Scientist: The target is a NinX family phage protein from Klebsiella.

Target sequence: MVKVKTADLTGRALDWAAFCAAWPGATPTIEVYPTSKVNTGLGEIDVPGGVALSYEGSYRWKDYWRPTKNWEQAGRLIDRFDIDINPTYPGYFACAKMGMRASGDTRLIAVCRALVLAKLGDEVDIPDELID

Starting minibinder sequence: GEYDNYKPSSDEEAEQYMLYLLFIRKNKDKVDLEDSSAVIKYMEKKGKDTEKHRKNPRMNFLIDKAIEQVVKEQ

Here is the predicted structure of the unmutated complex.
Amino acid sequence: MVKVKTADLTGRALDWAAFCAAWPGATPTIEVYPTSKVNTGLGEIDVPGGVALSYEGSYRWKDYWRPTKNWEQAGRLIDRFDIDINPTYPGYFACAKMGMRASGDTRLIAVCRALVLAKLGDEVDIPDELID
Amino acid sequence: GEYDNYKPSSDEEAEQYMLYLLFIRKNKDKVDLEDSSAVIKYMEKKGKDTEKHRKNPRMNFLIDKAIEQVVKEQ
Repeated sequence: MVKVKTADLTGRALDWAAFCAAWPGATPTIEVYPTSKVNTGLGEIDVPGGVALSYEGSYRWKDYWRPTKNWEQAGRLIDRFDIDINPTYPGYFACAKMGMRASGDTRLIAVCRALVLAKLGDEVDIPDELID
Repeated sequence: GEYDNYKPSSDEEAEQYMLYLLFIRKNKDKVDLEDSSAVIKYMEKKGKDTEKHRKNPRMNFLIDKAIEQVVKEQ
């Protein structure tokens, strides 16, 4: 675990923190995929690796969690937590709790940071696998 | 469920990643690449079978990586 300022959260760390803020006491599964080269009938393909977040959805489905890049997922957070989004120069502000604004380069980053700020505060402990 | 048994080989994953790249490159001007839900919805509209992929974190990850790659190419 590494302590990170909420305003500095990006990528998978921000996605992870947003999940924890939205569902207290639950965490998504951290999936680590290797980068590889695979020889196929279509030739040699470079397959990217990295870190993904998943959770068990309805009917035991595994869903991929990335509200910072997925308006459908972020939209559910916006609706559930009544999150305001306002443009600013440059970027965006979002607010999930009166008097607690967060900023981001995109609307989705601002939304996720605002939710994390409102629920978890201005610092969050992040699993080491998600620090990049 | 039916998706619980979907375990593609490394060859199948690699080939599918390449197909995602080709599809997204071809359609980059038709969909907002900054929104993975829009890209996936467009794939379904065009008759791509994404249901088992949407229920598989690895395949969803590869869709997002294909989007990232196409964005980087611009």

Colleague: The structures and outcomes here are computed predictions, so real binding may differ.

Scientist: Should Met18→Leu + Lys55→Met + Arg58→Leu be considered a downgrade from the starting binder?

Colleague: Yes, a predicted downgrade. Each new residue keeps its predecessor's target partners: Leu42 and Ile45 for position 18, Trp61 for 55, and Tyr33 for 58. Binder Leu62 does lose contact with target Pro48, but no single mutation can be blamed. The start remains the parent sequence.

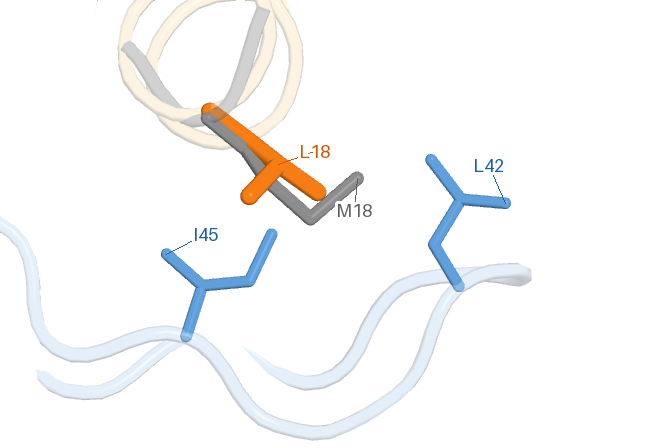
Met18→Leu is shown with the old side chain gray, the new one orange, and target Leu42 and Ile45 blue. Only one of the repeated predictions is pictured each time, with dashes for its possible hydrogen bonds; the text counts only contacts that most of the models share.

Scientist: Were the binder to carry Glu2→Leu + Asn5→Leu + Pro57→Val, how would it fare?

Colleague: Better, by prediction, so this becomes the parent sequence. In binder helix 4, Val57 keeps proline's contacts with target Ser54 and Lys62 and adds Asp63 and Tyr64. Binder Leu2 newly meets target Arg60, while position 5 stays unengaged. Burying more nonpolar surface may explain the gain.

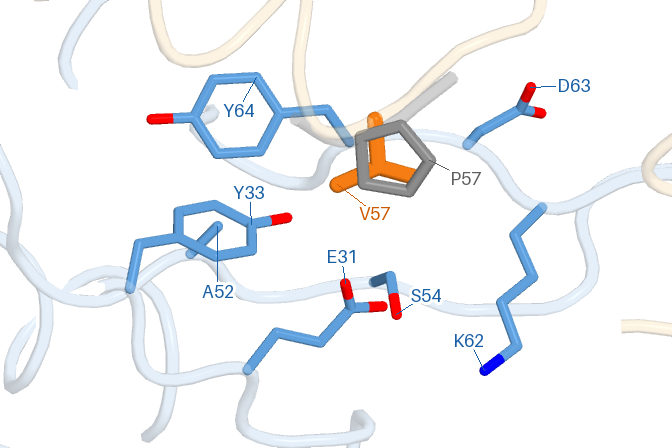
Pro57→Val appears with target Ser54, Lys62, Asp63 and Tyr64.

Scientist: Does Tyr3→Asp + Met43→Leu + Lys55→Gln tend to improve or spoil binding?

Colleague: It is predicted to spoil it badly, and no reliable bound arrangement emerges. In the parent sequence, loop residue Tyr3 lies against target Arg60 and Trp61, and binder Lys55 also leans on that tryptophan. Binder Met43 has no lasting target contact. A small, charged aspartate may be a poor substitute for a ring there.

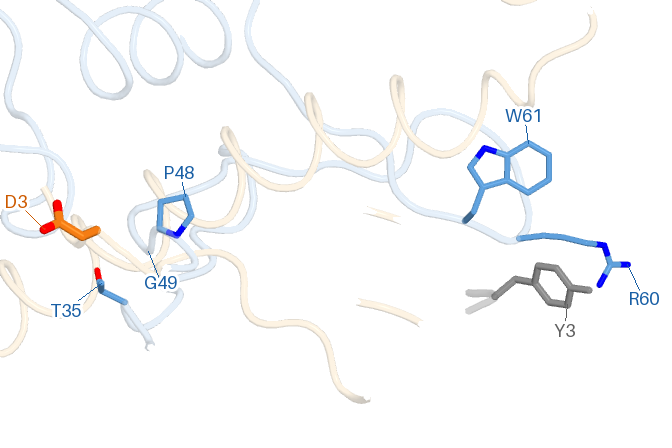
Tyr3→Asp is overlaid on the earlier pose, near target Arg60 and Trp61.

Scientist: How does Glu13→Pro + Asp49→Leu + Gln69→Glu look for binding?

Colleague: Promising: predicted binding improves, and these mutations carry forward. None of the positions steadily touches the target before or after, so the cause is unclear. Elsewhere, binder Ser37 gains a hydrogen bond to the backbone of target Glu72 and binder Val57 reaches target Glu31, while binder Tyr3 leaves target Trp61, among other shifts.

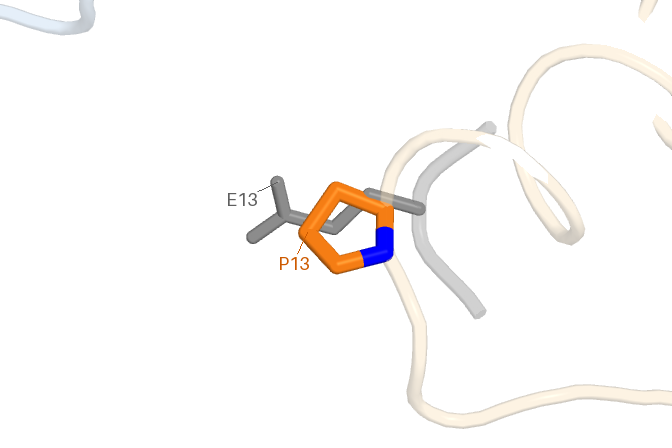
Glu13→Pro is shown with no target residue close enough to draw.

Scientist: Is binding lower or higher after Tyr3→His + Tyr17→Lys + Leu62→Phe?

Colleague: Lower, in the model. Binder Tyr17, in helix 1, rests on target Pro48, whereas lysine only grazes target Ile45 and Val47. Binder His3 loses tyrosine's contact, by now with target Leu42. Aromatic rings pair well with proline, so losing that pairing may contribute, even though binder Phe62 adds contact with target Ile45.

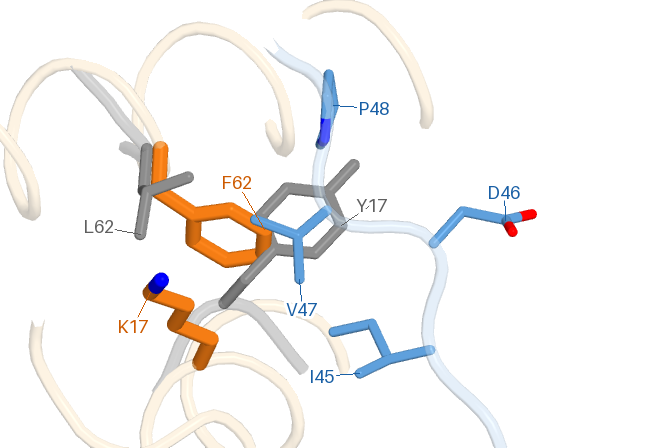
Leu62→Phe and Tyr17→Lys appear beside target Ile45, Val47 and Pro48.

Scientist: Would Ser36→Ala + Ser37→Gln + Phe61→His count as an upgrade or a downgrade?

Colleague: An expected downgrade. Binder Phe61, in helix 4, nestles among target Tyr33, Gly49, Gly50, Val51, Ala52 and Tyr64. Histidine hydrogen bonds to the target's Gly49 backbone but loses its Val51, Ala52 and Tyr64, suggesting the pocket prefers a nonpolar ring. The other mutations may matter too: Ala36 loses serine's side-chain bond to target Lys69, and Gln37 switches from target Glu72 to Asn70.

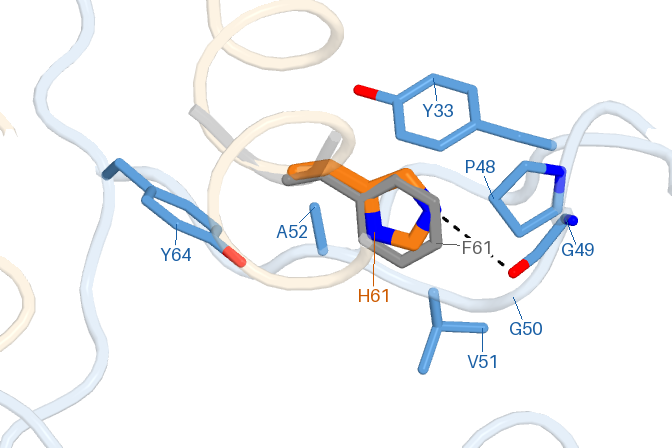
Phe61→His sits among target Tyr33, Gly49, Gly50 and Tyr64.

Scientist: How would a binder with Glu15→Pro + Arg58→Phe + Glu68→Arg fare against the parent sequence?

Colleague: Far worse, by prediction, with no dependable placement on the target. Binder Glu68 normally forms a salt bridge with target Arg66, which arginine could turn into repulsion. Proline may also disturb helix 1, and the replaced Arg58 lies against target Tyr33. These effects cannot be separated.

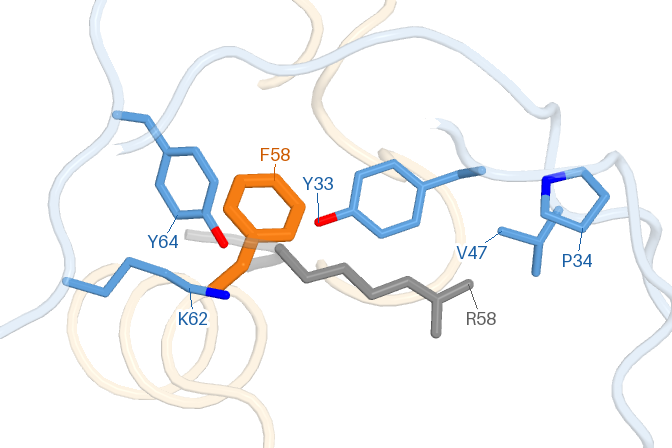
Arg58→Phe is drawn with target Tyr33, Pro34 and Tyr64.

Scientist: Can you tell me whether Glu15→Arg + Ser37→Arg + Phe61→Tyr improves or spoils binding?

Colleague: It spoils modelled binding severely. Binder Tyr61 hydrogen bonds to the backbone of target Gly49 and Gly50 but loses target Val51. Binder Arg37 gains a salt bridge with target Glu72, while Arg15 finds no steady partner and the bridge from binder Glu68 to target Arg66 disappears. The new polar contacts apparently cannot make up for what is disturbed.

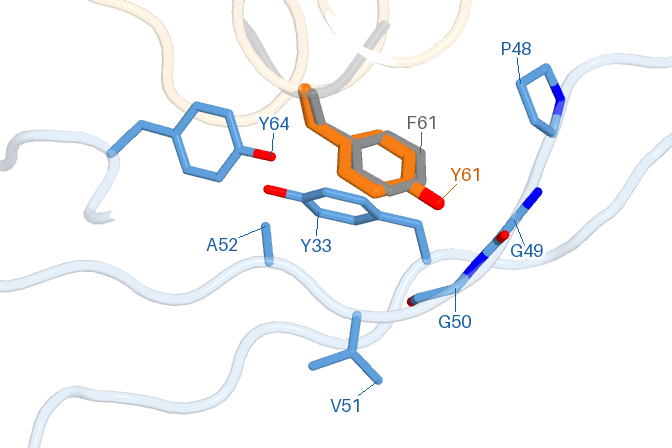
Phe61→Tyr appears with target Tyr33, Gly49, Gly50 and Val51.

Scientist: How does binding look with Leu5→Asn + Lys55→Glu + Phe61→Met?

Colleague: Very poor; predicted binding deteriorates sharply, and the binder's position becomes uncertain. Flexible methionine may fill the pocket by target Tyr33 less well than a flat ring, and glutamate may suit target Trp61 less than lysine does. Binder Leu5 has no steady contact to lose.

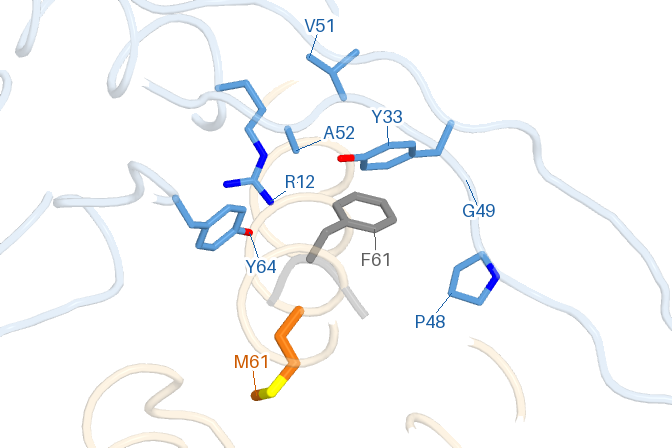
Phe61→Met is superimposed on the earlier pose, among target Tyr33, Val51, Ala52 and Tyr64.

Scientist: After Gly1→Asp + Lys7→Ser + Ser36→Trp, is binding lower or higher?

Colleague: Higher, as computed, making this the parent sequence. In binder helix 2, Trp36 gives up serine's side-chain hydrogen bond but keeps the backbone bond to target Lys69 and spreads across target Tyr64, Lys69 and Asn70. Binder Leu5 and Tyr6 also settle against target Leu42. With positions 1 and 7 unengaged, the broad ring is a plausible cause, though it is not tested alone.

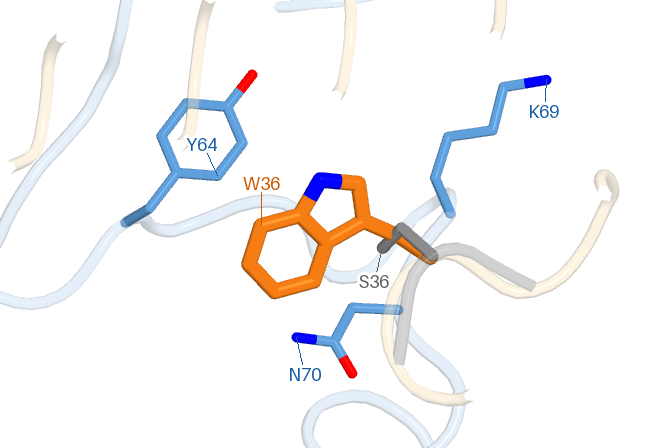
Ser36→Trp is shown beside target Tyr64, Lys69 and Asn70.

Scientist: Should we consider Glu34→Tyr + Arg54→Gly + Leu62→Glu a step up or down?

Colleague: A large predicted step down, without a trustworthy complex. Binder Leu62 touches target Pro48, a nonpolar spot where a charge is probably costly. Binder Glu34 only brushes the target and Arg54 has no stable contact with it, though glycine could loosen helix 3.

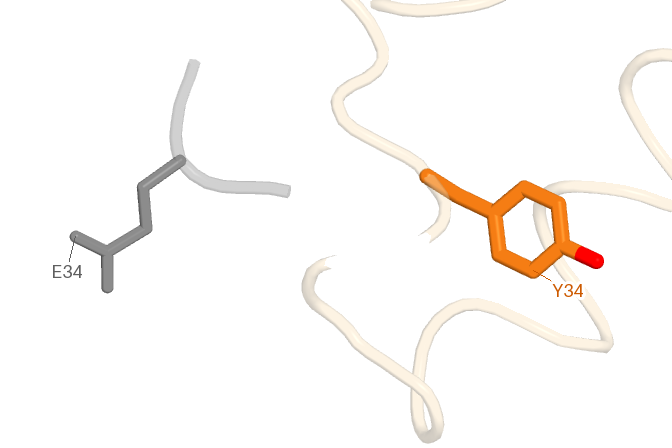
Glu34→Tyr is laid onto the earlier pose, with no target residue near enough to show.

Scientist: If the binder carried Ser37→Gln + Ala38→Glu + Asn60→Arg, how would it do?

Colleague: Likely worse, the model says. Binder Gln37 trades contact with target Glu72 for a hydrogen bond to target Asn70, and binder Asp35 loses its bond to the backbone of target Trp71. Binder Glu38 stays unengaged. Binder Arg60 remains against target Tyr64 and adds a salt bridge to target Asp63, apparently too little to compensate.

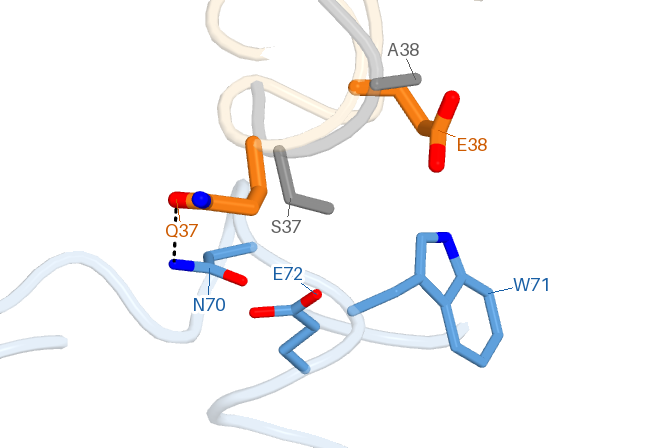
Ser37→Gln and Ala38→Glu appear with target Asn70, Trp71 and Glu72.

Scientist: Does Tyr17→Gly + Glu34→Leu + Asp35→Asn tend to help or harm binding?

Colleague: It is expected to harm it. Glycine removes the ring covering target Pro48 and may weaken helix 1, where binder Ala14 loses target Val38 and Ile45. In the loop, binder Asn35 lacks aspartate's hold on target Trp71, and Leu34 finds no partner.

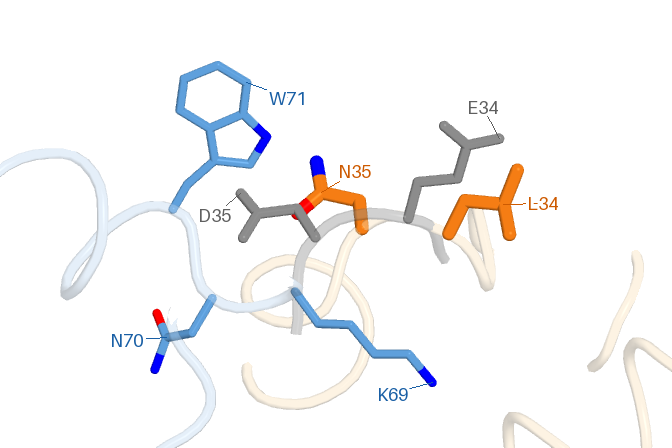
Asp35→Asn and Glu34→Leu are drawn near target Lys69, Asn70 and Trp71.

Scientist: How does Asp35→Ser + Arg54→His + Lys55→Met look?

Colleague: Unremarkable, with predicted binding about unchanged. Binder His54 gains contact with target Trp61 and a backbone hydrogen bond with target Lys62, while Met55 stays against that tryptophan. However, binder Ser35, Trp36 and Ser37 let go of target Trp71, Lys69 and Glu72, respectively. Gains and losses may cancel, and the parent sequence stays.

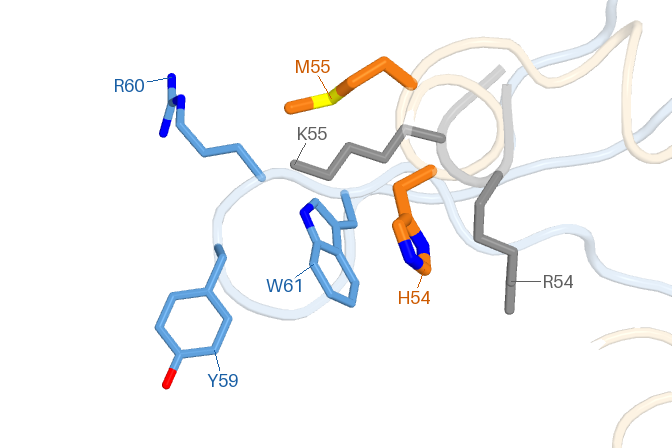
Lys55→Met and Arg54→His appear near target Trp61, with the old binder laid onto the new pose.

Scientist: Is binding lower or higher with Leu5→Asn + Tyr17→Trp + Lys65→Asp?

Colleague: Neither; it is modelled as essentially the same, so these mutations are not kept. Binder Trp17 and Asp65 both retain target Pro48, and the tryptophan adds a hydrogen bond to the backbone of target Asp46. Binder Asn5 only skims target Leu42, and binder Glu68 shifts its salt bridge from target Arg66 to Lys69. Position 17 seems to tolerate another aromatic ring.

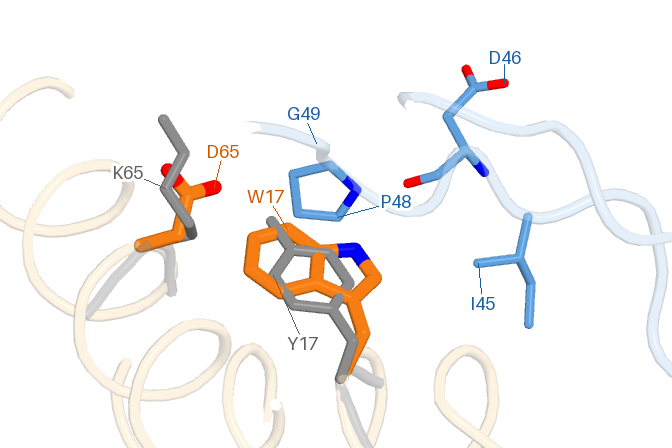
Tyr17→Trp and Lys65→Asp are shown with target Asp46 and Pro48.

Scientist: Is Phe61→Trp + Asp64→Asn + Glu68→Ala a downgrade or an upgrade?

Colleague: A steep predicted downgrade, leaving no convincing binding mode. In the parent sequence, Asp64 forms salt bridges with target Arg12 and Arg66, and binder Glu68 also pairs with that Arg66. Neutral replacements remove those charge attractions, while tryptophan may be too bulky for phenylalanine's pocket.

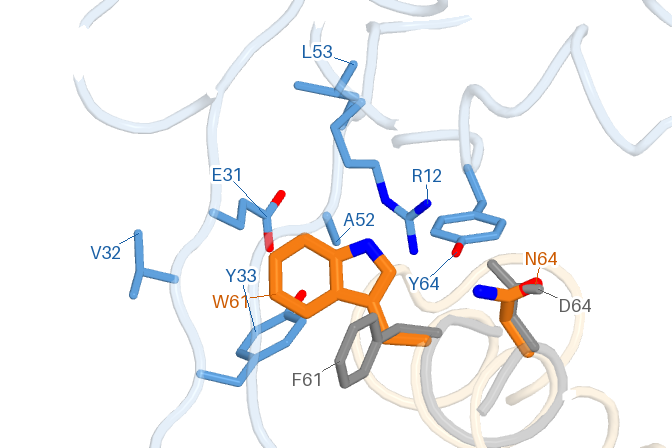
Phe61→Trp and Asp64→Asn are overlaid on the earlier pose, near target Arg12, Tyr33 and Tyr64.

Scientist: Which design comes out best overall?

Colleague: The one combining Glu2→Leu + Asn5→Leu + Pro57→Val, Glu13→Pro + Asp49→Leu + Gln69→Glu, and Gly1→Asp + Lys7→Ser + Ser36→Trp. It is predicted to bind far better than the start, with a confidently modelled interface.

Its sequence is: DLYDLYSPSSDEPAEQYMLYLLFIRKNKDKVDLEDWSAVIKYMEKKGKLTEKHRKNVRMNFLIDKAIEEVVKEQ

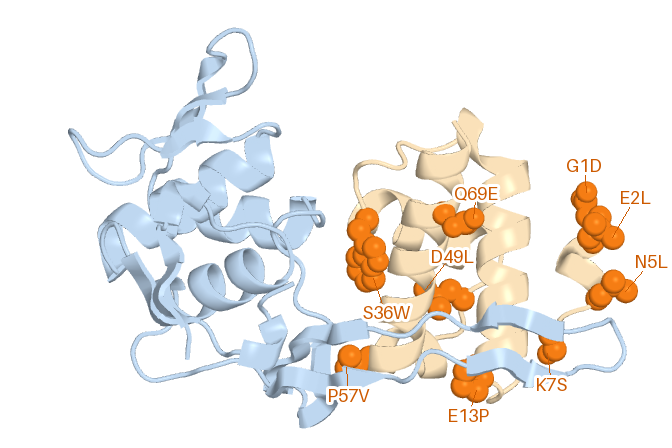
The whole final complex shows the target pale blue, the binder pale orange, and side chains differing from the start as orange spheres.

Scientist: What does this target want from a binder?

Colleague: The predictions favor an interface centered on binder helix 4: phenylalanine at 61 in the pocket by target Tyr33, acids at 64 and 68 facing the target's arginines, and nonpolar side chains at 57 and 62. Around it, they favor an aromatic ring at binder 17 over target Pro48, tryptophan at 36 against target Tyr64, and a long side chain at 55 along target Trp61.

They disfavor designs that replace binder Phe61, neutralize or reverse those acids, put a charge at 62, or strip the ring from 17. Because mutations come in groups, each preference is an inference. Still, the predictions suggest keeping snug nonpolar contacts and existing charge pairs rather than trading them for new polar bonds.